Design review of a minibinder against a phage ABA sandwich domain

This site asked a binder to cover exposed phenylalanines and leucines while accommodating the glutamates, lysine and arginine that lay among them, on a surface made of helix, strand and loop. The target was a phage ABA sandwich domain-containing protein from the Bacillus cereus group. None of the binders was made or tested, and all structures and binding effects are predictions.

Target sequence: MDTLSICNETVNHQVATEVLGWEFNSEEGCYYEVTCGAKSRVMEKHDWNPIENLNQSWKVIEHFKKKGFTYNLVEVTKELVEFLELEIIGLGDTLCRIYKETGEFFIFDSHESVANTPMQAICLTGIQVARGEVSHEHEDRNNE

Starting binder: MSPELKKEVGERLARIALELIDLYFEIKAEEPGSEEGEEVFAQAKKLARFLKKEFGIDALQVVLRRLQ

Predicted structure:
């Protein structure tokens, strides 16, 4: 198994567990969703490949839309490279942005990733949003 | 600058940045690669960076509305 395949499996797992909140049962090789106190088997691990399957990566977008976020999916163009000061190798890639208004004009709670495909950009962005939410919850404790 | 004045200034400058981006794409549609269009884009970029640095305004969203 090459390095890209290992990275993809890790990202797929992170989307399932960190973004969608699914629980993994290693003995059964499947994911469970917990809703209203009940567990439902929702996906076999061998069928779960959002980094290569747009319908599956779109679950990330749907998940965050329910939380009040919205998104952009755009091709990285010359203008975007110059505007963001991206490296030249980003031309033709996909930028995914998942963001939520803060109530102030053009100030957003946002995360973005650039990747070779829309599915990869969506998955990576979704993981970053989910991790940002966890970090924010820890900071809400009375820490000085 | 008072927080209220700073907010108003930032919003006005963000609207100006939107107008410059719109103008850039109008020029590009009529005369691709013109020096005037590229200068308009350069000014929009400079303003957007200033807005992000000094006001925390997300200029990326301004540009993304036009790059789709």
């Amino acid at each position: 198994m090459d390095t890209l395949s290992i990275c993809n499996e890790t990202v797929n797992h992170q989307v399932a567990t960190e973004v969608l909140g699914w629980e993994f049962n290693s003995e059964e090789g499947c994911y469970y969703e917990v809703t209203c106190g009940a567990k439902s088997r929702v996906m076999e691990k061998h069928d779960w490949n959002p980094i290569e399957n747009l319908n599956q990566s779109w679950k990330v977008i749907e998940h965050f839309k329910k939380k009040g976020f919205t998104y952009n999916l755009v091709e990285v163009t010359k203008e975007l490279v110059e505007f963001l000061e991206l490296e030249i190798i980003g031309l033709g890639d996909t930028l995914c942005r998942i963001y939520k208004e803060t109530g102030e004009f053009f100030i957003f709670d946002s995360h973005e990733s650039v990747a070779n495909t829309p599915m990869q950009a969506i998955c990576l962005t979704g993981i970053q949003v989910a991790r940002g939410e966890v970090s924010h919850e820890h900071e809400d404790r009375n820490n000085e | 600058m008072s927080p209220e004045l700073k907010k108003e200034v930032g919003e006005r400058l963000a609207r100006i940045a939107l107008e410059l981006i719109d103008l850039y794409f109008e020029i590009k549609a009529e005369e691709p690669g013109s020096e005037e269009g590229e200068e308009v884009f350069a000014q929009a970029k400079k303003l957007a960076r200033f807005l992000k640095k000094e006001f925390g305004i997300d200029a990326l969203q301004v540009v993304l509305r036009r790059l789709q």

The binder had 68 residues in three helices. Each candidate was made from the baseline, the best design up to that point, and compared with it.

Swapping L to E at position 18, in the binder's first helix, improved predicted binding. Both side chains lay against target F106, so that contact did not explain the gain. Elsewhere, binder Y24 gained a hydrogen bond to target K78 and binder K45 met target E82, suggesting a small adjustment in the fit. This candidate became the baseline.

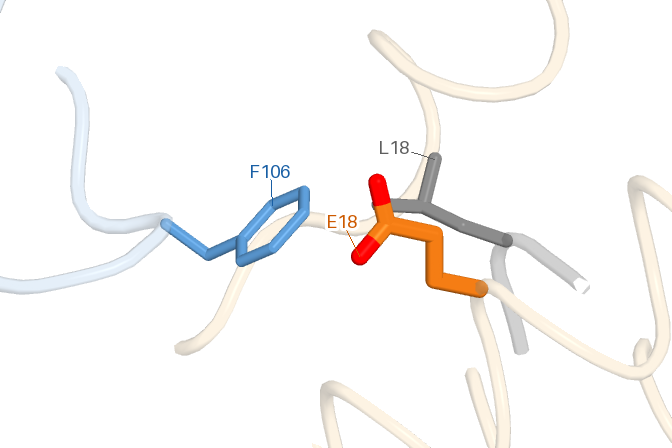
L to E at position 18 beside target F106, with the old side chain gray, the new one orange and the target blue. The close-ups each come from a single predicted structure, whose polar contacts are dashed; the text goes by what most predictions agree on, which may be fewer bonds.

Predicted binding after I to V at position 57 and D to I at position 58 was greatly reduced. In this binder loop, I57 had touched target F106, while D58 had made a salt bridge with target R97 and a backbone hydrogen bond with F106. The candidate could not be placed reliably. Losing the charge pair was a plausible cause, though the swaps were not separated.

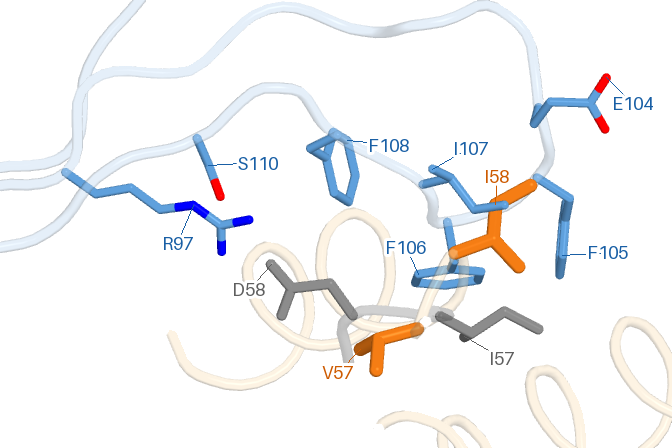
I to V at position 57 and D to I at position 58, laid onto the earlier pose near target R97, F106 and F108.

The candidate with E to D at position 18 and Q to I at position 61 was predicted to bind far worse than the baseline. Binder E18 had rested on target F106, and Q61, in the binder's third helix, had hydrogen-bonded to target N72, R97 and Y99. An isoleucine side chain cannot make those bonds, which may be partly why no dependable complex emerged.

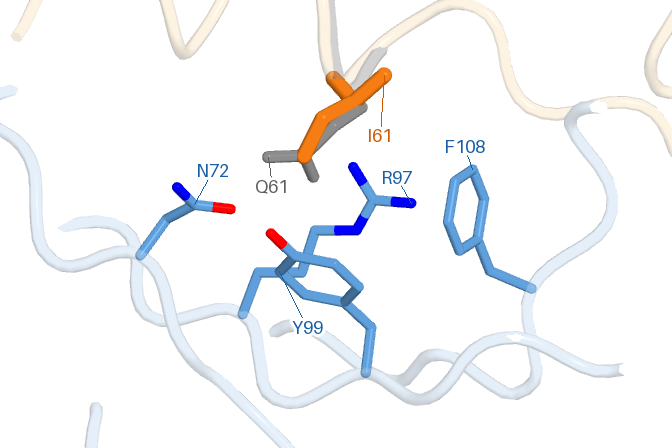
Q to I at position 61, with target N72, R97, Y99 and F108.

Introduced alone, L to R at position 64 severely impaired predicted binding. This third-helix leucine had nestled among target N72, L80, L95 and R97, and without it the binder's placement was uncertain. A positive charge probably fitted poorly beside leucines and another arginine.

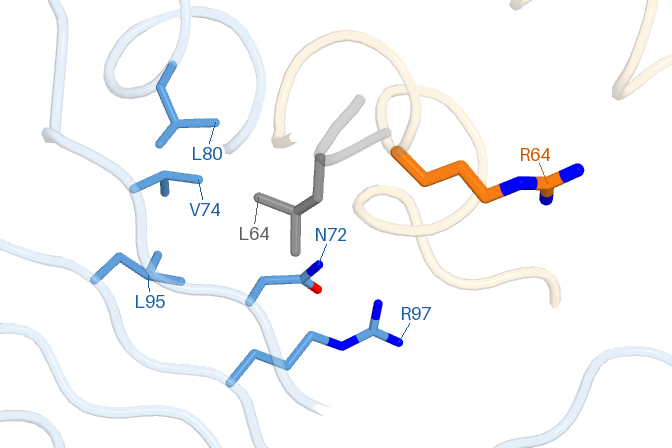
L to R at position 64, with target N72, L80, L95 and R97.

After K to E at position 28 and L to R at position 60, modelled binding fell sharply. Binder K28 had formed a salt bridge with target E79, whereas the glutamate found no lasting partner. At binder position 60, arginine kept leucine's contacts with target F83 and L84 but brought a positive charge near target R97. Either change could have been costly.

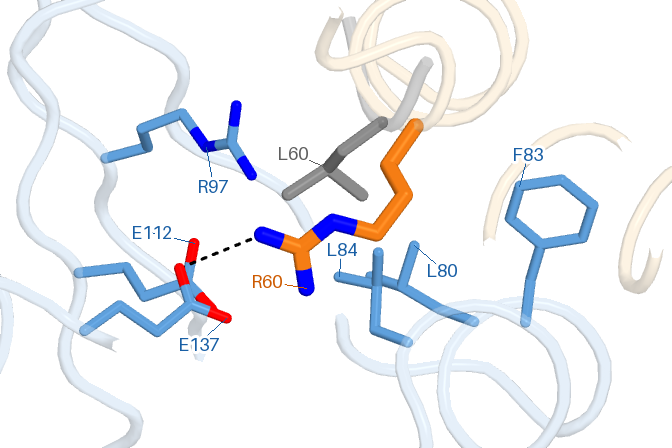
L to R at position 60, with target F83, L84, R97 and E112.

The candidate carrying A to T at position 14 and L to M at position 67 performed worse than the baseline in prediction. Threonine added target F106 to alanine's contact with F105, and methionine added target E79 to leucine's contact with L80. Binder Y24, however, lost its bond to target K78, and binder L60 left target F83. Those losses may have outweighed the added contacts.

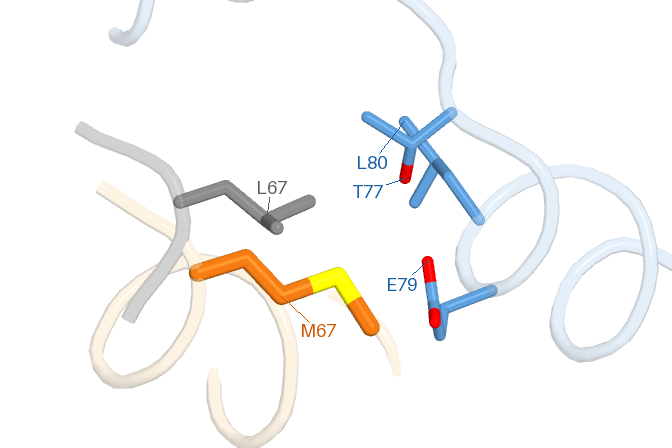
L to M at position 67, with target T77, E79 and L80.

Together, R to K at position 49 and L to P at position 64 badly impaired predicted binding and left no trustworthy model of the complex. Binder R49, in the second helix, had paired with target E85 and hydrogen-bonded to the backbone of target E82. Lysine preserved the charge, so the likelier problem was proline, which removed the leucine and could distort the third helix.

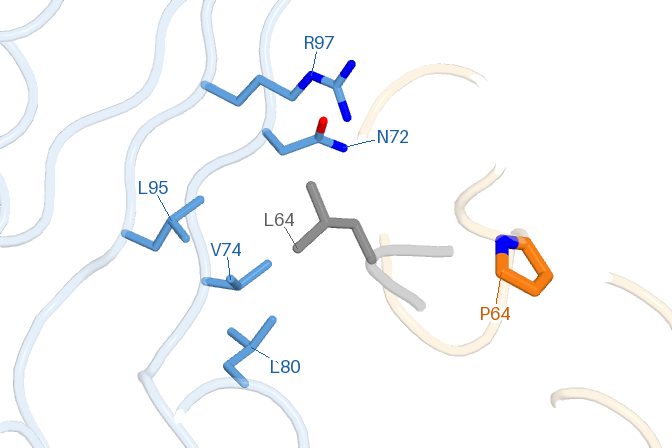
L to P at position 64, laid onto the earlier pose near target N72, L80, L95 and R97.

Computed binding after A to N at position 59 and L to F at position 60 was much weaker. The alanine had grazed target F83 and F106, and asparagine grazed only F83. Phenylalanine reached target L95 but gave up leucine's contact with F83. The ring may have been the wrong shape, or the polar asparagine may have suited its aromatic surroundings poorly.

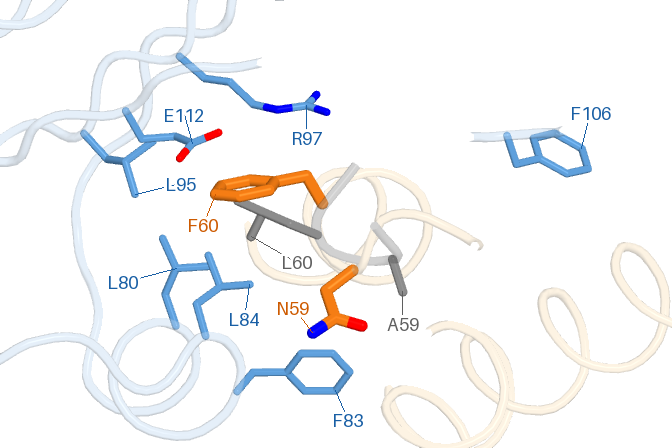
A to N at position 59 and L to F at position 60, with target F83, L84, L95 and F106.

The candidate with E to A at position 11 and G to E at position 56 fared far worse than the baseline in predicted binding. Binder E11 had lain against target F105, which alanine scarcely reached. In the binder loop, the new glutamate kept only glycine's faint contact with target I107. Glycine may have allowed a turn that glutamate resisted, but the contacts did not settle the cause.

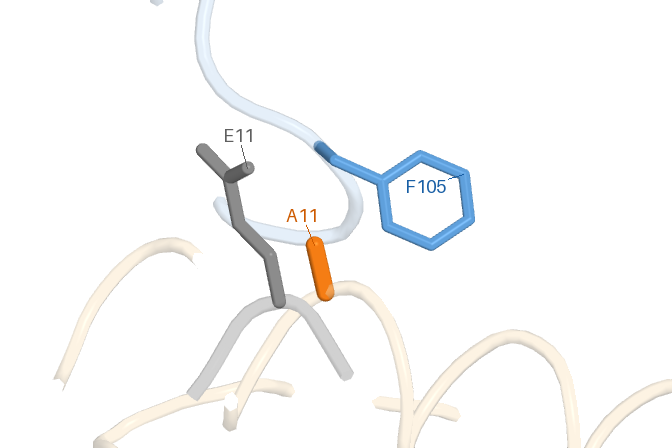
E to A at position 11, with target F105.

On its own, D to W at position 58 greatly impaired predicted binding, and the binder found no convincing position. The aspartate had paired with target R97 and rested on target F108. A bulky neutral ring would forfeit the salt bridge and might disturb the backbone bond to target F106.

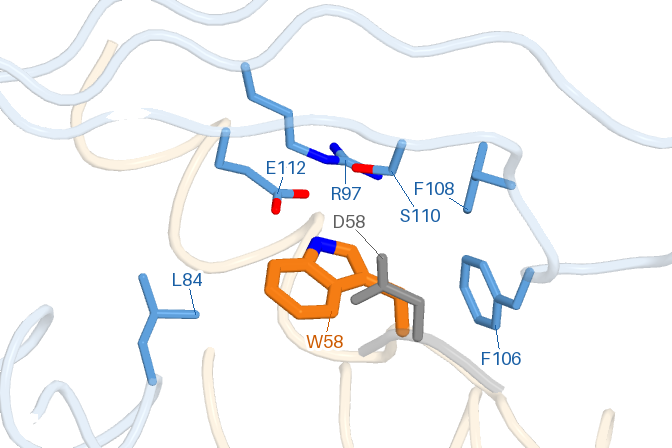
D to W at position 58, with target R97, F106, F108 and E112.

After L to H at position 67 and Q to S at position 68, expected binding dropped steeply, with no reliable placement. Binder L67 had covered target L80, and the binder's terminal Q68 had hydrogen-bonded to target N72 and touched V74. Histidine is more polar than leucine and serine shorter than glutamine, so both contacts may have suffered.

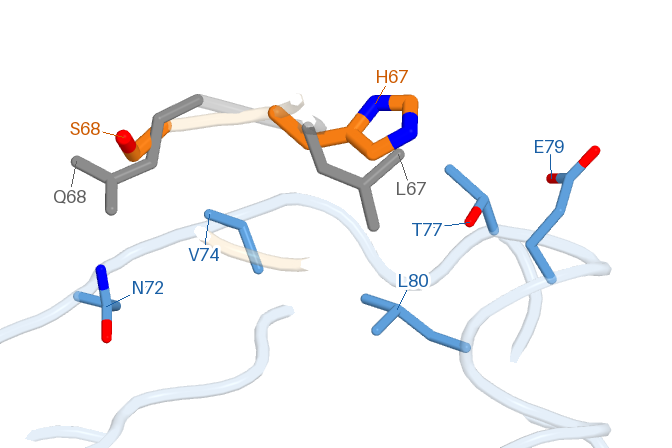
L to H at position 67 and Q to S at position 68, with target N72, V74 and L80.

The candidate with only K to E at position 28 was predicted to perform on par with the baseline, which was retained. It traded a salt bridge with target E79 for one with target K78, apparently a fair exchange despite the nearby negative charge of E79. This pointed to arginine at binder position 60 as the main liability in the earlier pairing.

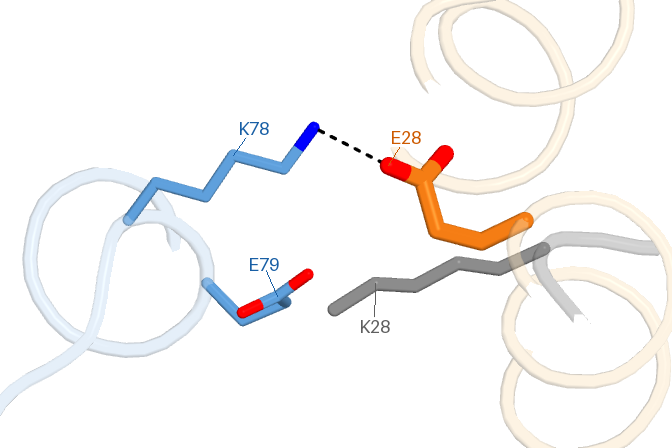
K to E at position 28, with target K78 and E79.

Introducing E to M at position 18 and Q to M at position 61 strongly impaired modelled binding. Binder M18 still touched target F106. Binder M61 lay against target R97, Y99 and F108 but made none of glutamine's hydrogen bonds. As with isoleucine, filling this space without a polar group seemed insufficient, although position 18 had changed both times.

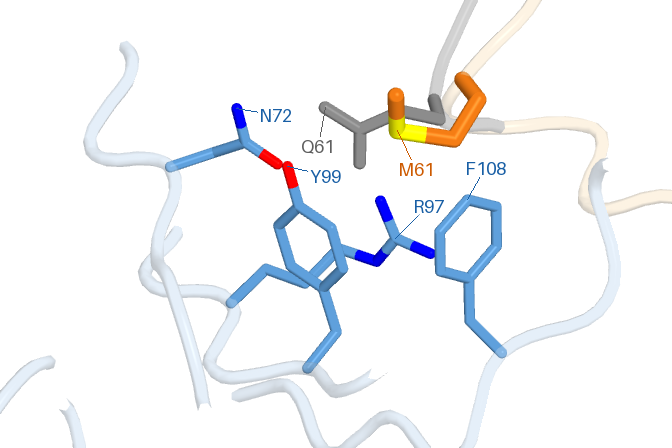
Q to M at position 61, with target N72, R97, Y99 and F108.

Predicted binding after I to Y at position 57 and A to F at position 59 was improved. Tyrosine spanned target F105 and F106, where isoleucine had met only F106, and phenylalanine settled against F106, which alanine had merely brushed. The binder loop probably covered these exposed rings more fully, though neither swap could be credited alone. Both entered the baseline.

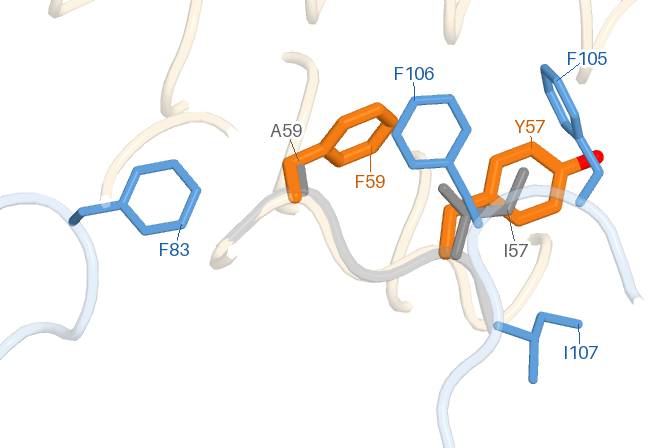
I to Y at position 57 and A to F at position 59, with target F83, F105, F106 and I107.

The candidate with R to K at position 15 roughly matched the baseline in predicted binding. Neither side chain held a persistent contact with the target, and the charge was conserved. The swap was not adopted.

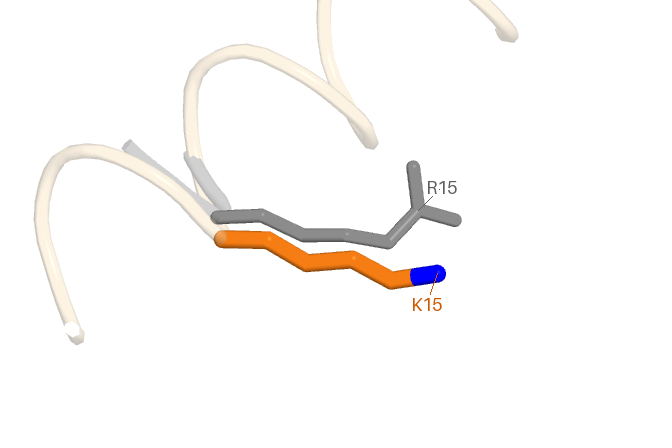
R to K at position 15, with no target residue near enough to draw.

Swapping E to Q at position 11 had essentially no effect on predicted binding, and the baseline stood. Glutamine lay against target F105 as glutamate had, suggesting that this contact depended more on length than on charge.

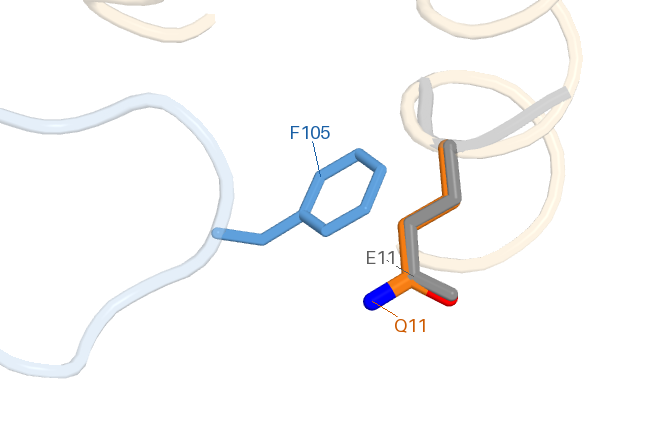
E to Q at position 11, with target F105.

After K to F at position 28 and L to M at position 64, computed binding was far lower. Phenylalanine only skimmed target E79, with which lysine had formed a salt bridge. Methionine kept target N72 and L95 but exchanged L80 for V74. The unreplaced salt bridge, the shifted packing or both may have been responsible.

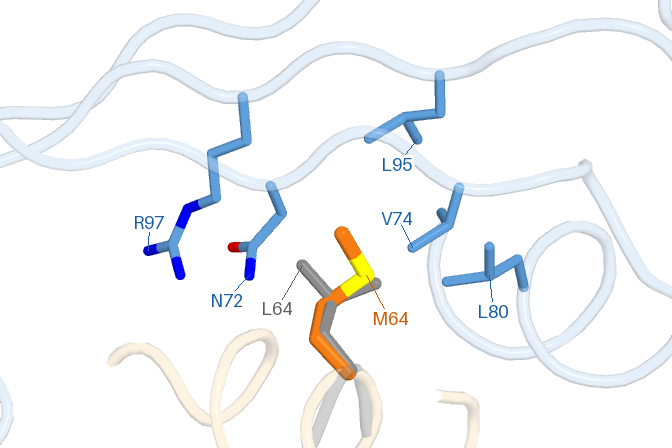
L to M at position 64, with target N72, V74, L80 and L95.

The candidate with L to K at position 64 and L to N at position 67 was predicted to bind far worse than the baseline and could not be positioned with confidence. Both leucines had contacted target L80. Charged and polar replacements were probably poor partners for that nonpolar patch.

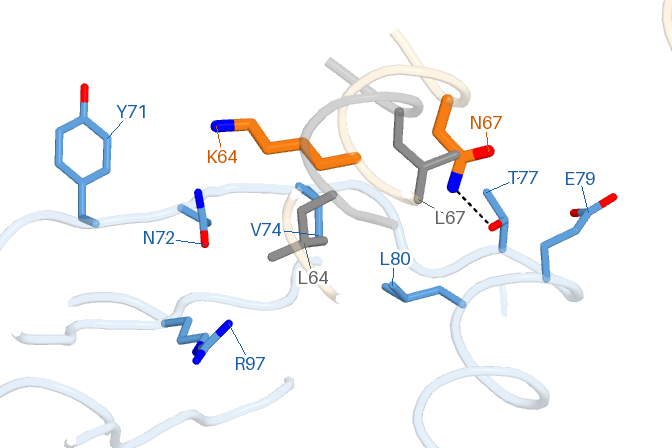
L to K at position 64 and L to N at position 67, with target N72, V74, L80 and R97.

Introduced together, A to G at position 14 and R to K at position 15 improved predicted binding. Alanine had contacted target F105 and F106, whereas glycine only brushed F105. Binder K15 now lay against F105, and binder E18 and V62 regained target F106. Since the lysine swap alone had been neutral, removing the methyl group seemed to matter, alone or with lysine, perhaps by letting its neighbors approach the rings. Both swaps were kept.

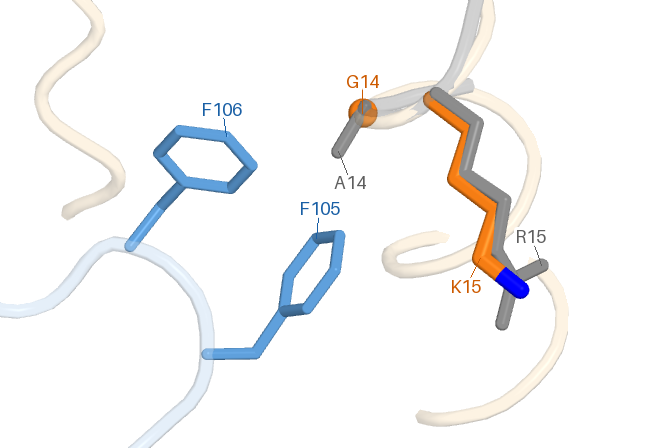
A to G at position 14 and R to K at position 15, with target F105 and F106.

That candidate was the best overall and was predicted to bind far better than the starting binder. Its new residues were G14, K15, E18, Y57 and F59.

Final binder: MSPELKKEVGERLGKIAEELIDLYFEIKAEEPGSEEGEEVFAQAKKLARFLKKEFGYDFLQVVLRRLQ

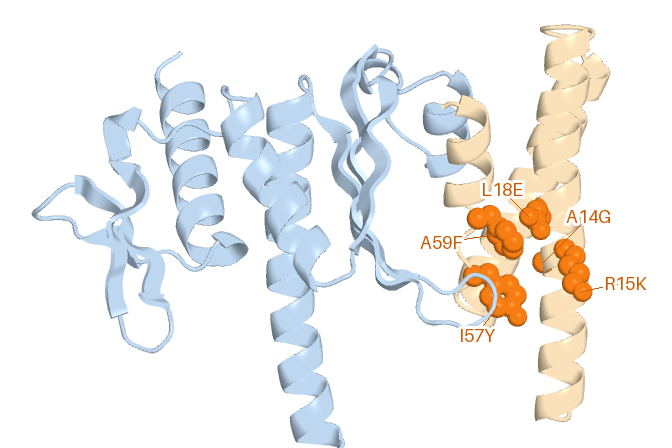
The whole final complex, with the target pale blue, the binder pale orange and the side chains that differ from the start as orange spheres.

The predictions favored a binder that surrounded target F105 and F106. The aromatic pair Y57 and F59 did so from the binder's loop, while its first helix did best with G14 alongside K15, glutamate at position 18, and glutamate or glutamine at position 11. They also favored keeping leucines at binder positions 60, 64 and 67 over the patch around target L80, F83 and L84. Between these regions, target R97 appeared to want polar partners, a salt bridge from binder D58 and a hydrogen bond from binder Q61. Binder position 28 tolerated either lysine or glutamate, with target E79 and K78 both available.

The clearest things to avoid, on these predictions, were tryptophan at binder position 58 and arginine at position 64, each very costly alone. Paired swaps also argued, less directly, against other replacements for the third-helix leucines, nonpolar side chains at positions 58 and 61, and shortening binder E11 while replacing G56.